# A minibinder against the sheet of a DUF4783 domain

A β-sheet that mixes aromatic and aliphatic side chains with acids and bases poses an awkward chemical problem: a partner has to cover greasy surface while accommodating the charges beside it. The target here, a DUF4783 domain-containing protein from a Flavobacteriales bacterium, presented such a face to an 86-residue minibinder.

Target sequence: MKLTITIFLLSISAFFFNPFPENDIFSNAFKTGNAKEISKYFGNSVDLNIPGSEGVYSKAQAEQILKDFFTKNTTKSYSSLHNGTSKDSHYAIGSLITAKGTFRTYVLYKKEGANITIQELRLEQE

Starting binder sequence: DESFDEARDKLREIKSIEEFFDLVRESGGPRFRFDPEKQDVDMLIGDTLYRVNLKGKARVRYSKRNNLLFIEYDGELAVLPLEEAQ

All structures and binding outcomes below were computed, and none was measured.

In the starting model, binder strands 4 to 6 lay across the target's Tyr91, Ile93, Tyr106 and Leu108, with its Arg104, Glu120, Arg122 and Glu124 nearby. Binder helix 2 met the target's Phe15 and Phe16. Each candidate carried two binder mutations and was compared with the baseline, the best design up to that point.

## The central strands and their connecting loop

Candidate 1, Ser63Pro with Glu72Asp, was predicted to bind more weakly and was set aside. Ser63 on strand 4 had hydrogen-bonded to target Glu120, while Glu72 on strand 5 had made a salt bridge to target Arg104 and a hydrogen bond to target Tyr106. No reliable pose emerged for the mutant. Proline lacks a hydroxyl and disrupts strands, and aspartate has a shorter reach than glutamate, so either could have been responsible.

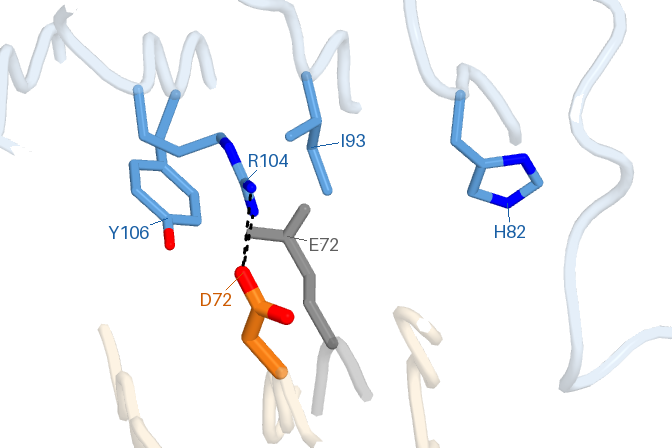
Glu72Asp near target His82, Ile93, Arg104 and Tyr106, with the old side chain gray, the new one orange and target residues blue. Only one of the repeated predictions is pictured each time, with dashes for its possible hydrogen bonds; the discussion ignores those that don't recur across predictions.

Leu68Phe and Glu76Leu, in candidate 2, left predicted binding about the same. On strand 5, Leu68 had rested against target Ser86, and the phenylalanine also reached target Ser89 and Leu108. Position 76 on strand 6, previously without a steady partner, met target Leu9. The pose shifted, however, and binder Phe21 and Val24 lost their contacts with the target's phenylalanines, perhaps offsetting the gains. Neither mutation was kept.

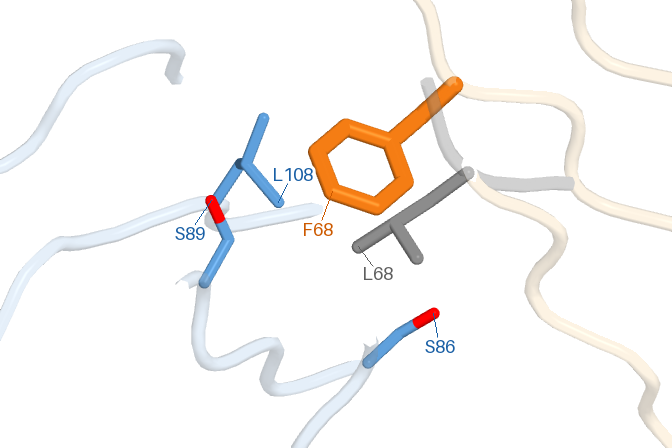
Leu68Phe beside target Ser86, Ser89 and Leu108.

With Arg65Trp and Phe70Trp, candidate 3 was predicted to bind far more weakly. The loop residue Arg65 had hydrogen-bonded to target Gln119, and Phe70 on strand 5 had nestled among target Tyr91, Ile93 and Leu108. An indole may have been too bulky for that patch, but the mutant could not be placed with confidence and the two effects could not be separated. The baseline stood.

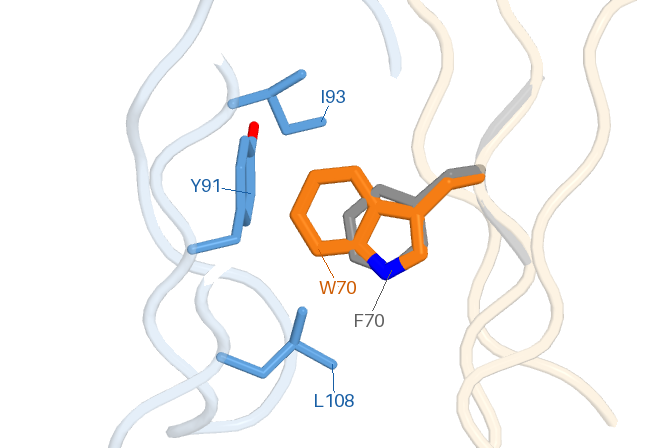
Phe70Trp, laid onto the earlier design's pose, among target Tyr91, Ile93 and Leu108.

Candidate 4 paired Arg59Asn with Asn66His and was predicted to bind more weakly, so it was dropped. Arg59 on strand 4 had formed a salt bridge with target Glu124 while lying against the like-charged target Arg104, and Asn66 in the loop had hydrogen-bonded to target Ser89. The new arrangement was too uncertain to read. Giving up the salt bridge may have cost more than was saved in repulsion, though the histidine could also have contributed.

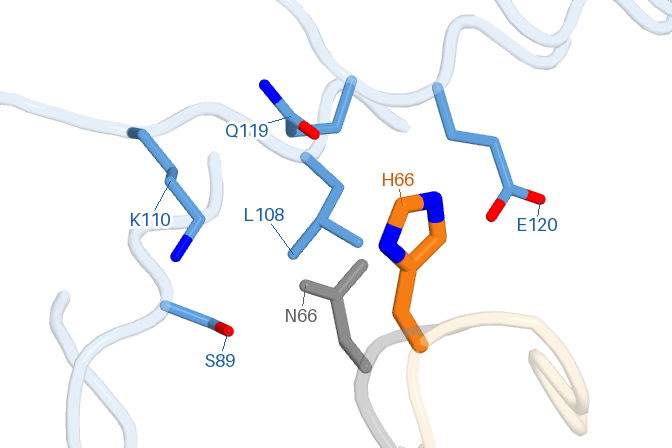
Asn66His with target Ser89, Leu108, Lys110, Gln119 and Glu120.

## Helix 2 and the flanks of the sheet

Predicted binding was essentially unchanged by Val24Gly and Leu68Phe in candidate 5. Val24 on helix 2 had leaned on target Phe15 and Phe16, whereas glycine only grazed the latter. Phe68 again extended from target Ser86 to Ser89 and Leu108, while binder Phe70 lost its own contact with that leucine. One ring may simply have taken over from another. The starting design remained the baseline.

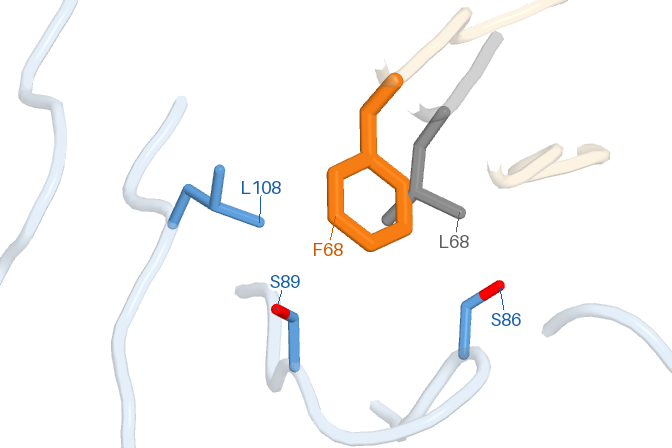
Leu68Phe and the neighboring target residues Ser86, Ser89 and Leu108.

Arg59Tyr and Glu72Gln made up candidate 6, which was predicted to bind far more weakly and was discarded. Both replaced charged residues with neutral ones, ruling out the salt bridges from Arg59 to target Glu124 and from Glu72 to target Arg104. Lost charge pairing was a plausible cause, although there was no dependable pose in which to check it.

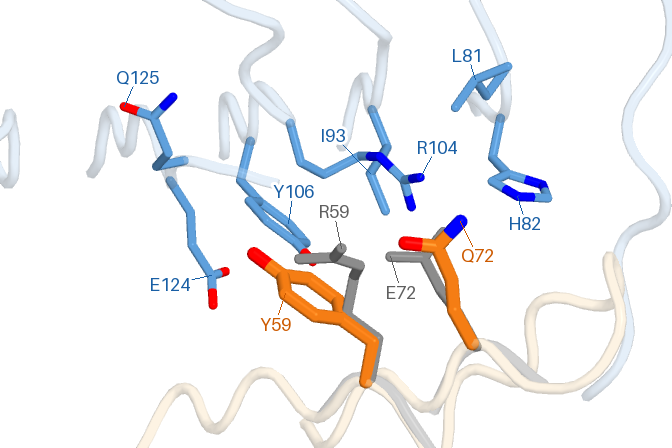
Arg59Tyr and Glu72Gln, laid onto the earlier design's pose, near target Arg104, Tyr106 and Glu124.

Candidate 7 carried Phe21Ile and Leu77Arg, and the prediction was for much weaker binding. Phe21 on helix 2 had touched target Phe16, and Leu77 on strand 6 had sat against target His82, Tyr91 and Ile93. The mutant found no convincing placement. A charge on that largely nonpolar patch would probably be costly to strip of water, though its effect was not isolated. Both mutations were left behind.

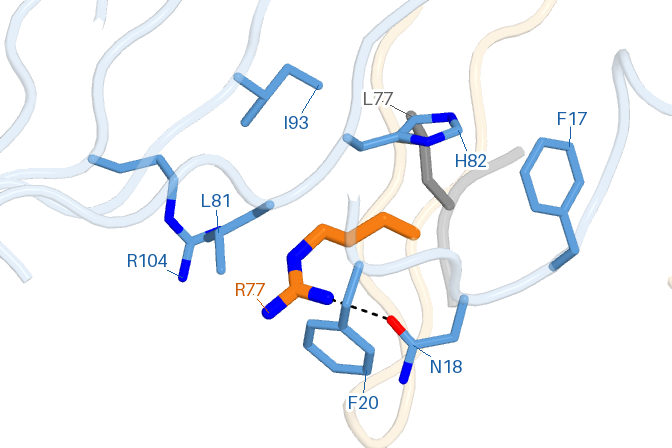
Leu77Arg amid target Phe17, Leu81, His82, Ile93 and Arg104.

For candidate 8, Glu26Ser with Pro30Met, predicted binding matched the baseline, which stayed in place. Glu26 on helix 2 had only brushed target Ser11, and Pro30 in the following loop had rested on target Phe15. Neither replacement held a steady contact, and binder Phe21 and Val24 let go of target Phe16. This suggested that the region contributed little.

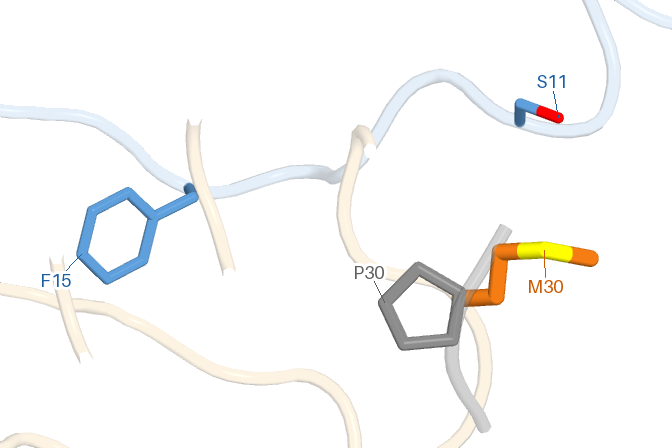
Pro30Met with target Ser11 and Phe15.

Gly75Arg and Leu82Lys gave candidate 9 no appreciable change in predicted binding and were not retained. Both lay in peripheral loops. Gly75 had skimmed target Pro19 and His82, and arginine similarly skimmed target Phe17 and His82. Lysine gave up Leu82's faint contact with target Lys87. Contacts from helix 2 were again lost without evident penalty.

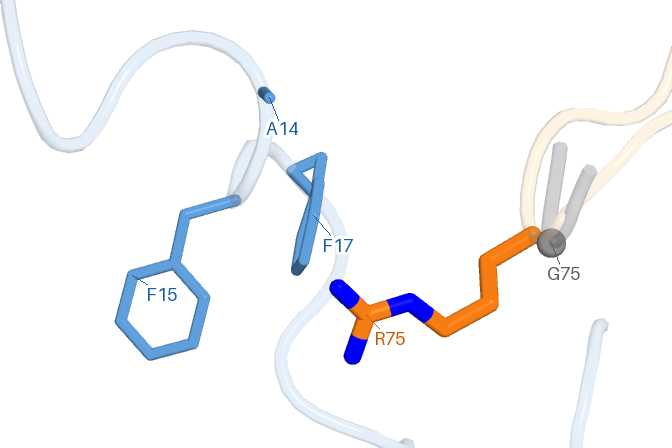
Gly75Arg with target Ala14, Phe15 and Phe17.

## The face opposite target Tyr106 and Tyr91

Candidate 10 combined Pro30Ala with Arg61Tyr and was predicted to bind more tightly. Arg61 on strand 4 had lain against target Tyr106 and Arg122, putting two positive charges close together. Tyrosine kept both contacts, reached target Leu108 and hydrogen-bonded to target Glu120. Ala30 lost the proline's contact with target Phe15, and the pose shifted. Exchanging repulsion for aromatic packing seemed the likeliest explanation, although neither mutation was tested alone. Both entered the new baseline.

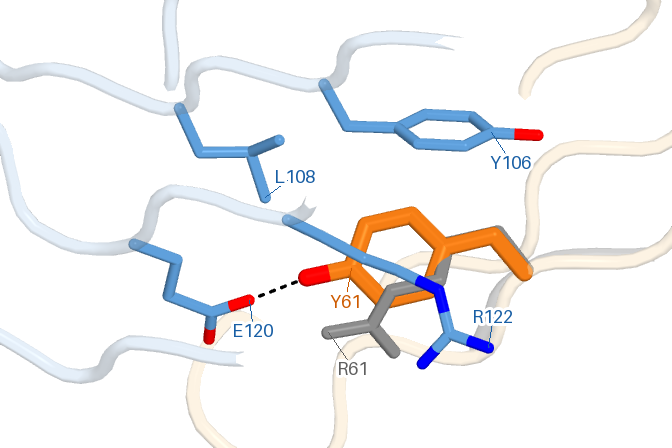
Arg61Tyr facing target Tyr106, Leu108, Glu120 and Arg122.

Against that baseline, Phe70Leu and Glu72Arg weakened predicted binding in candidate 11 and were rejected. In a shifted pose, Leu70 kept target Ile93 and met target Tyr106, but lost the ring's contacts with target Tyr91 and Leu108. Arg72 still hydrogen-bonded to target Tyr106 and found a salt bridge to target Glu126, yet it turned attraction to target Arg104 into repulsion. Thinner packing, the reversed charge or both could have accounted for the result.

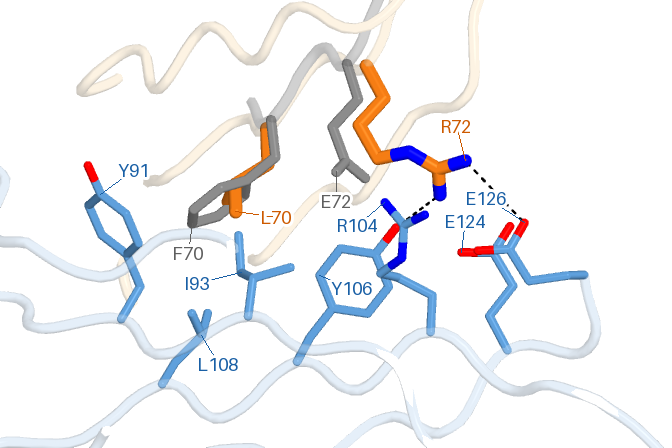
Glu72Arg and Phe70Leu opposite target Tyr91, Ile93, Arg104, Tyr106, Leu108 and Glu126.

Candidate 12, Tyr61His with Pro81Val, was predicted to bind more weakly. Histidine stayed against target Tyr106 and Arg122 and hydrogen-bonded to target Glu120 and Arg122, but no longer reached target Leu108. Val81 on strand 6 touched target Lys87 as proline had. The pose moved, and binder Asn66 lost a hydrogen bond to target Glu120. The smaller, more polar ring may have covered this surface less well, though valine's share was unknown. The baseline was unchanged.

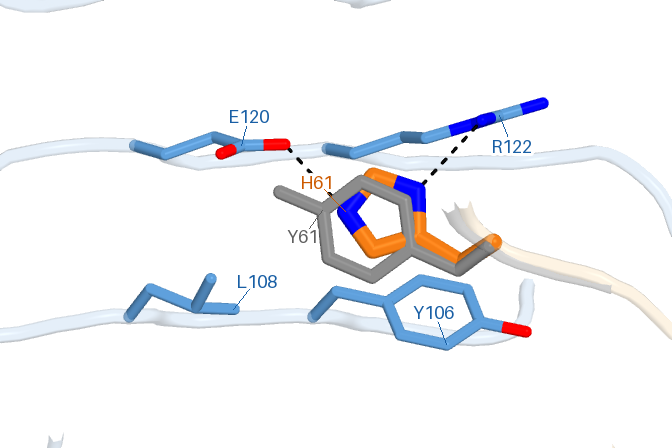
Tyr61His, with the old binder laid onto the new pose, beside target Tyr106, Leu108, Glu120 and Arg122.

Leu68Pro and Val79Ser, in candidate 13, led to weaker predicted binding and were not carried forward. Pro68 kept only a glancing contact where leucine had met target Ser86. On strand 6, Ser79 traded valine's packing against target Tyr91 for a hydrogen bond to target Ser86. As the binder shifted, its Tyr61 left target Leu108 and Glu120 for target Ile93 and Arg104. Strand distortion and lost nonpolar contact were both plausible causes.

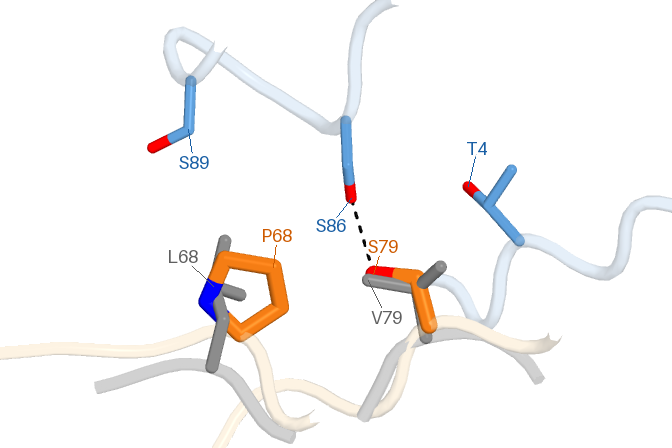
Val79Ser and Leu68Pro, with the old binder laid onto the new pose, near target Thr4, Ser86 and Ser89.

## The loop by target Ser89 and the adjoining sheet

With Asn66Gln and Leu77Phe, candidate 14 was predicted to bind more tightly. Gln66 preserved asparagine's hydrogen bond to target Ser89 and its contact with target Leu108, but not its bond to target Glu120. Phe77 retained target His82 and Ile93 and exchanged target Tyr91 for Leu81. In the adjusted pose, binder Phe70 gained target Tyr106, while binder Glu72 lost its bond to that residue and binder Tyr61 left target Leu108. Broader aromatic coverage may have helped, but the credit belonged to the pair, and both joined the baseline.

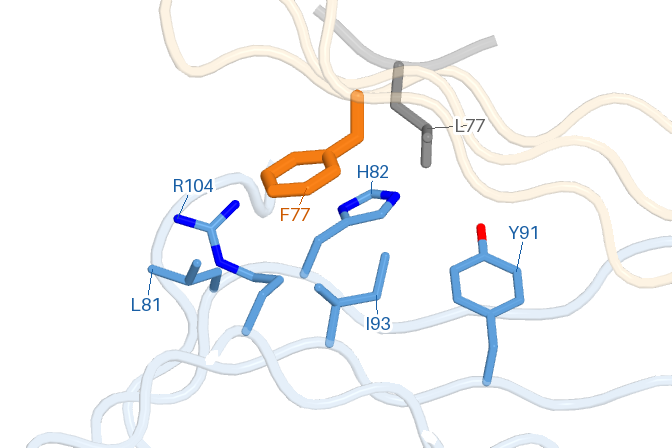
Leu77Phe among target Leu81, His82, Tyr91, Ile93 and Arg104.

Candidate 15 introduced Tyr61Phe and Gln66Lys and was predicted to bind about as tightly as this baseline. Phe61 stayed against target Tyr106 and Arg122 without the hydrogen bond to target Glu120. Lys66 kept target Leu108 and moved its hydrogen bond from target Ser89 to Gln119. The tyrosine hydroxyl thus appeared dispensable, at least alongside lysine. Neither mutation was adopted.

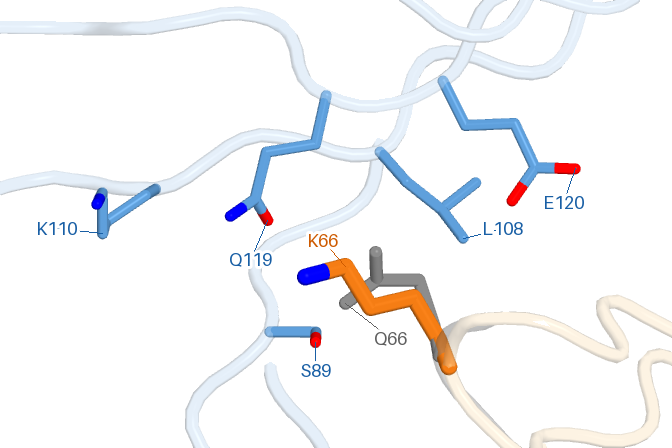
Gln66Lys near target Ser89, Leu108, Lys110, Gln119 and Glu120.

Tyr61Gly with Gln66Lys, candidate 16, was predicted to bind far more weakly and was discarded. Lys66 made the same contacts as in candidate 15, so the comparison singled out position 61. Glycine lost the packing against target Tyr106 and Arg122, the pose shifted, and binder Arg59 lost its salt bridge to target Glu124. The ring apparently helped seat the binder, and glycine may also have loosened strand 4.

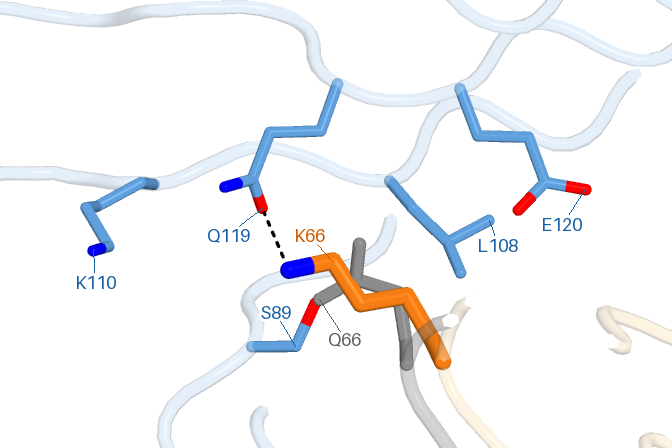
Gln66Lys in the loop opposite target Ser89, Leu108, Lys110, Gln119 and Glu120.

For Ser63Val and Asn67Trp, in candidate 17, the prediction was weaker binding, and the baseline held. Valine contacted target Leu108 but could not replace serine's hydrogen bond to target Glu120. At position 67 on strand 5, both side chains merely grazed target Lys87. Depriving the carboxylate of a partner was the more visible explanation, although an effect of tryptophan could not be excluded.

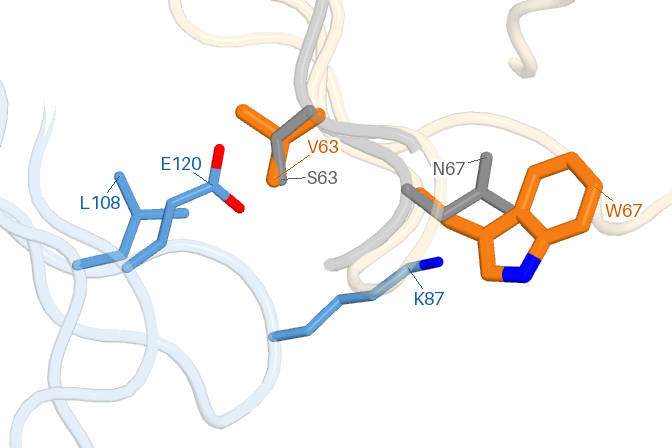
Ser63Val and Asn67Trp with target Lys87, Leu108 and Glu120.

Candidate 18, bearing Gln66His and Val79Leu, was predicted to bind much more weakly and was dropped. His66 lay against target Leu108, Gln119 and Glu120 without glutamine's hydrogen bond to target Ser89. Leu79 kept target Tyr91 and added target Ser86. The pose changed, and binder Phe70 lost target Leu108. An unsatisfied polar ring or crowding at position 79 might have been responsible, but the contacts did not clearly explain so large a loss.

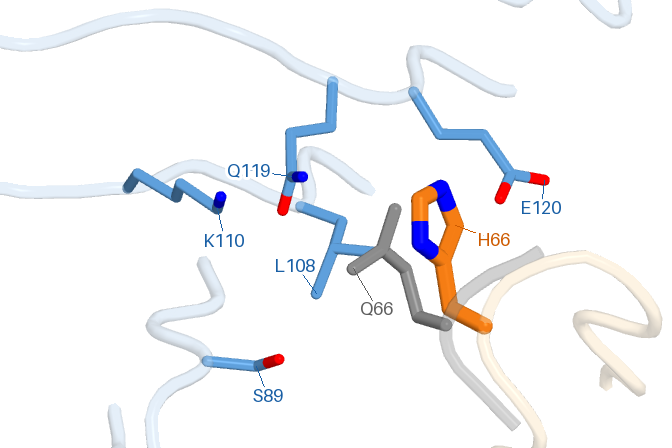
Gln66His beside target Ser89, Leu108, Lys110, Gln119 and Glu120.

Ser63Asn and Leu68Trp gave candidate 19 far weaker predicted binding, and neither was kept. Asn63 preserved the hydrogen bond to target Glu120. Trp68 pressed against target Ser86, Ser89 and Leu108, where the baseline's leucine had only brushed the serines. These contacts did not account for the outcome, although a shift in pose suggested that the combined bulk had disturbed the fit.

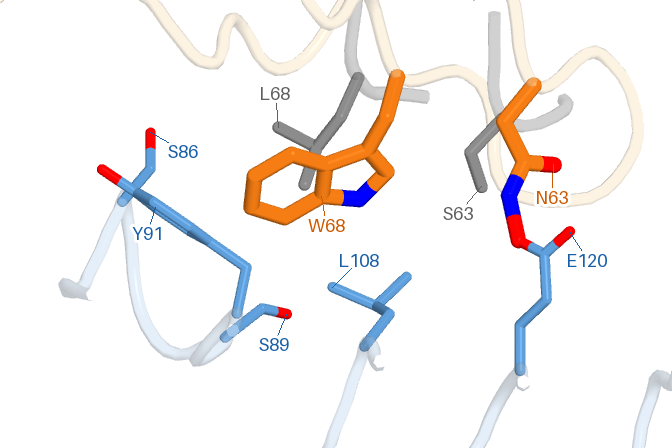
Leu68Trp and Ser63Asn opposite target Ser86, Ser89, Tyr91, Leu108 and Glu120.

## The whole interface

The best design was candidate 14, which carried Pro30Ala, Arg61Tyr, Asn66Gln and Leu77Phe. It was predicted to bind far more tightly than the starting design, with moderate confidence in the modelled interface.

Final binder sequence: DESFDEARDKLREIKSIEEFFDLVRESGGARFRFDPEKQDVDMLIGDTLYRVNLKGKARVYYSKRQNLLFIEYDGEFAVLPLEEAQ

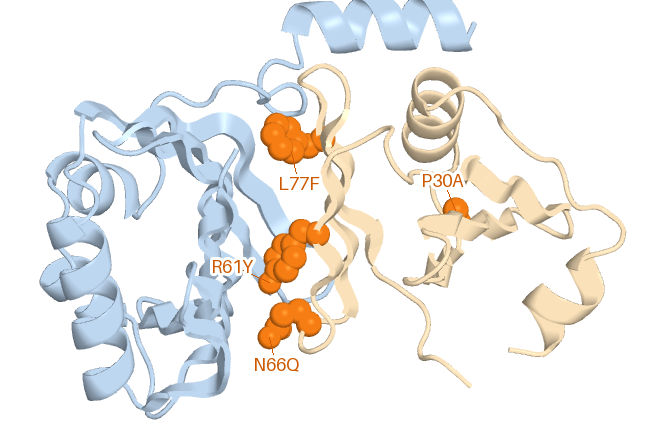
The final complex, with the target pale blue, the binder pale orange and the side chains that differ from the start as orange spheres.

The predictions favored aromatic side chains across the binder's sheet: tyrosine or phenylalanine at 61 against target Tyr106 and Arg122, phenylalanine at 70 over target Tyr91, Ile93, Tyr106 and Leu108, and phenylalanine at 77 by target Leu81, His82 and Ile93. The evidence was most direct for position 61, and the rest came from paired mutations.

Around these rings, the predictions favored matched polar partners: binder Arg59 for target Glu124, binder Glu72 for target Arg104, a small serine at 63 for target Glu120, and a flexible hydrogen-bond donor such as glutamine at 66. Valine suited position 79, leucine or phenylalanine was tolerated at 68, and contacts with target Phe15 and Phe16 appeared expendable. The predictions argued against proline in strands 4 and 5, glycine at 61, histidine at 61 or 66, arginine at 77, tryptophan at 68 or 70, and neutralizing or reversing the charges that formed the salt bridges at 59 and 72.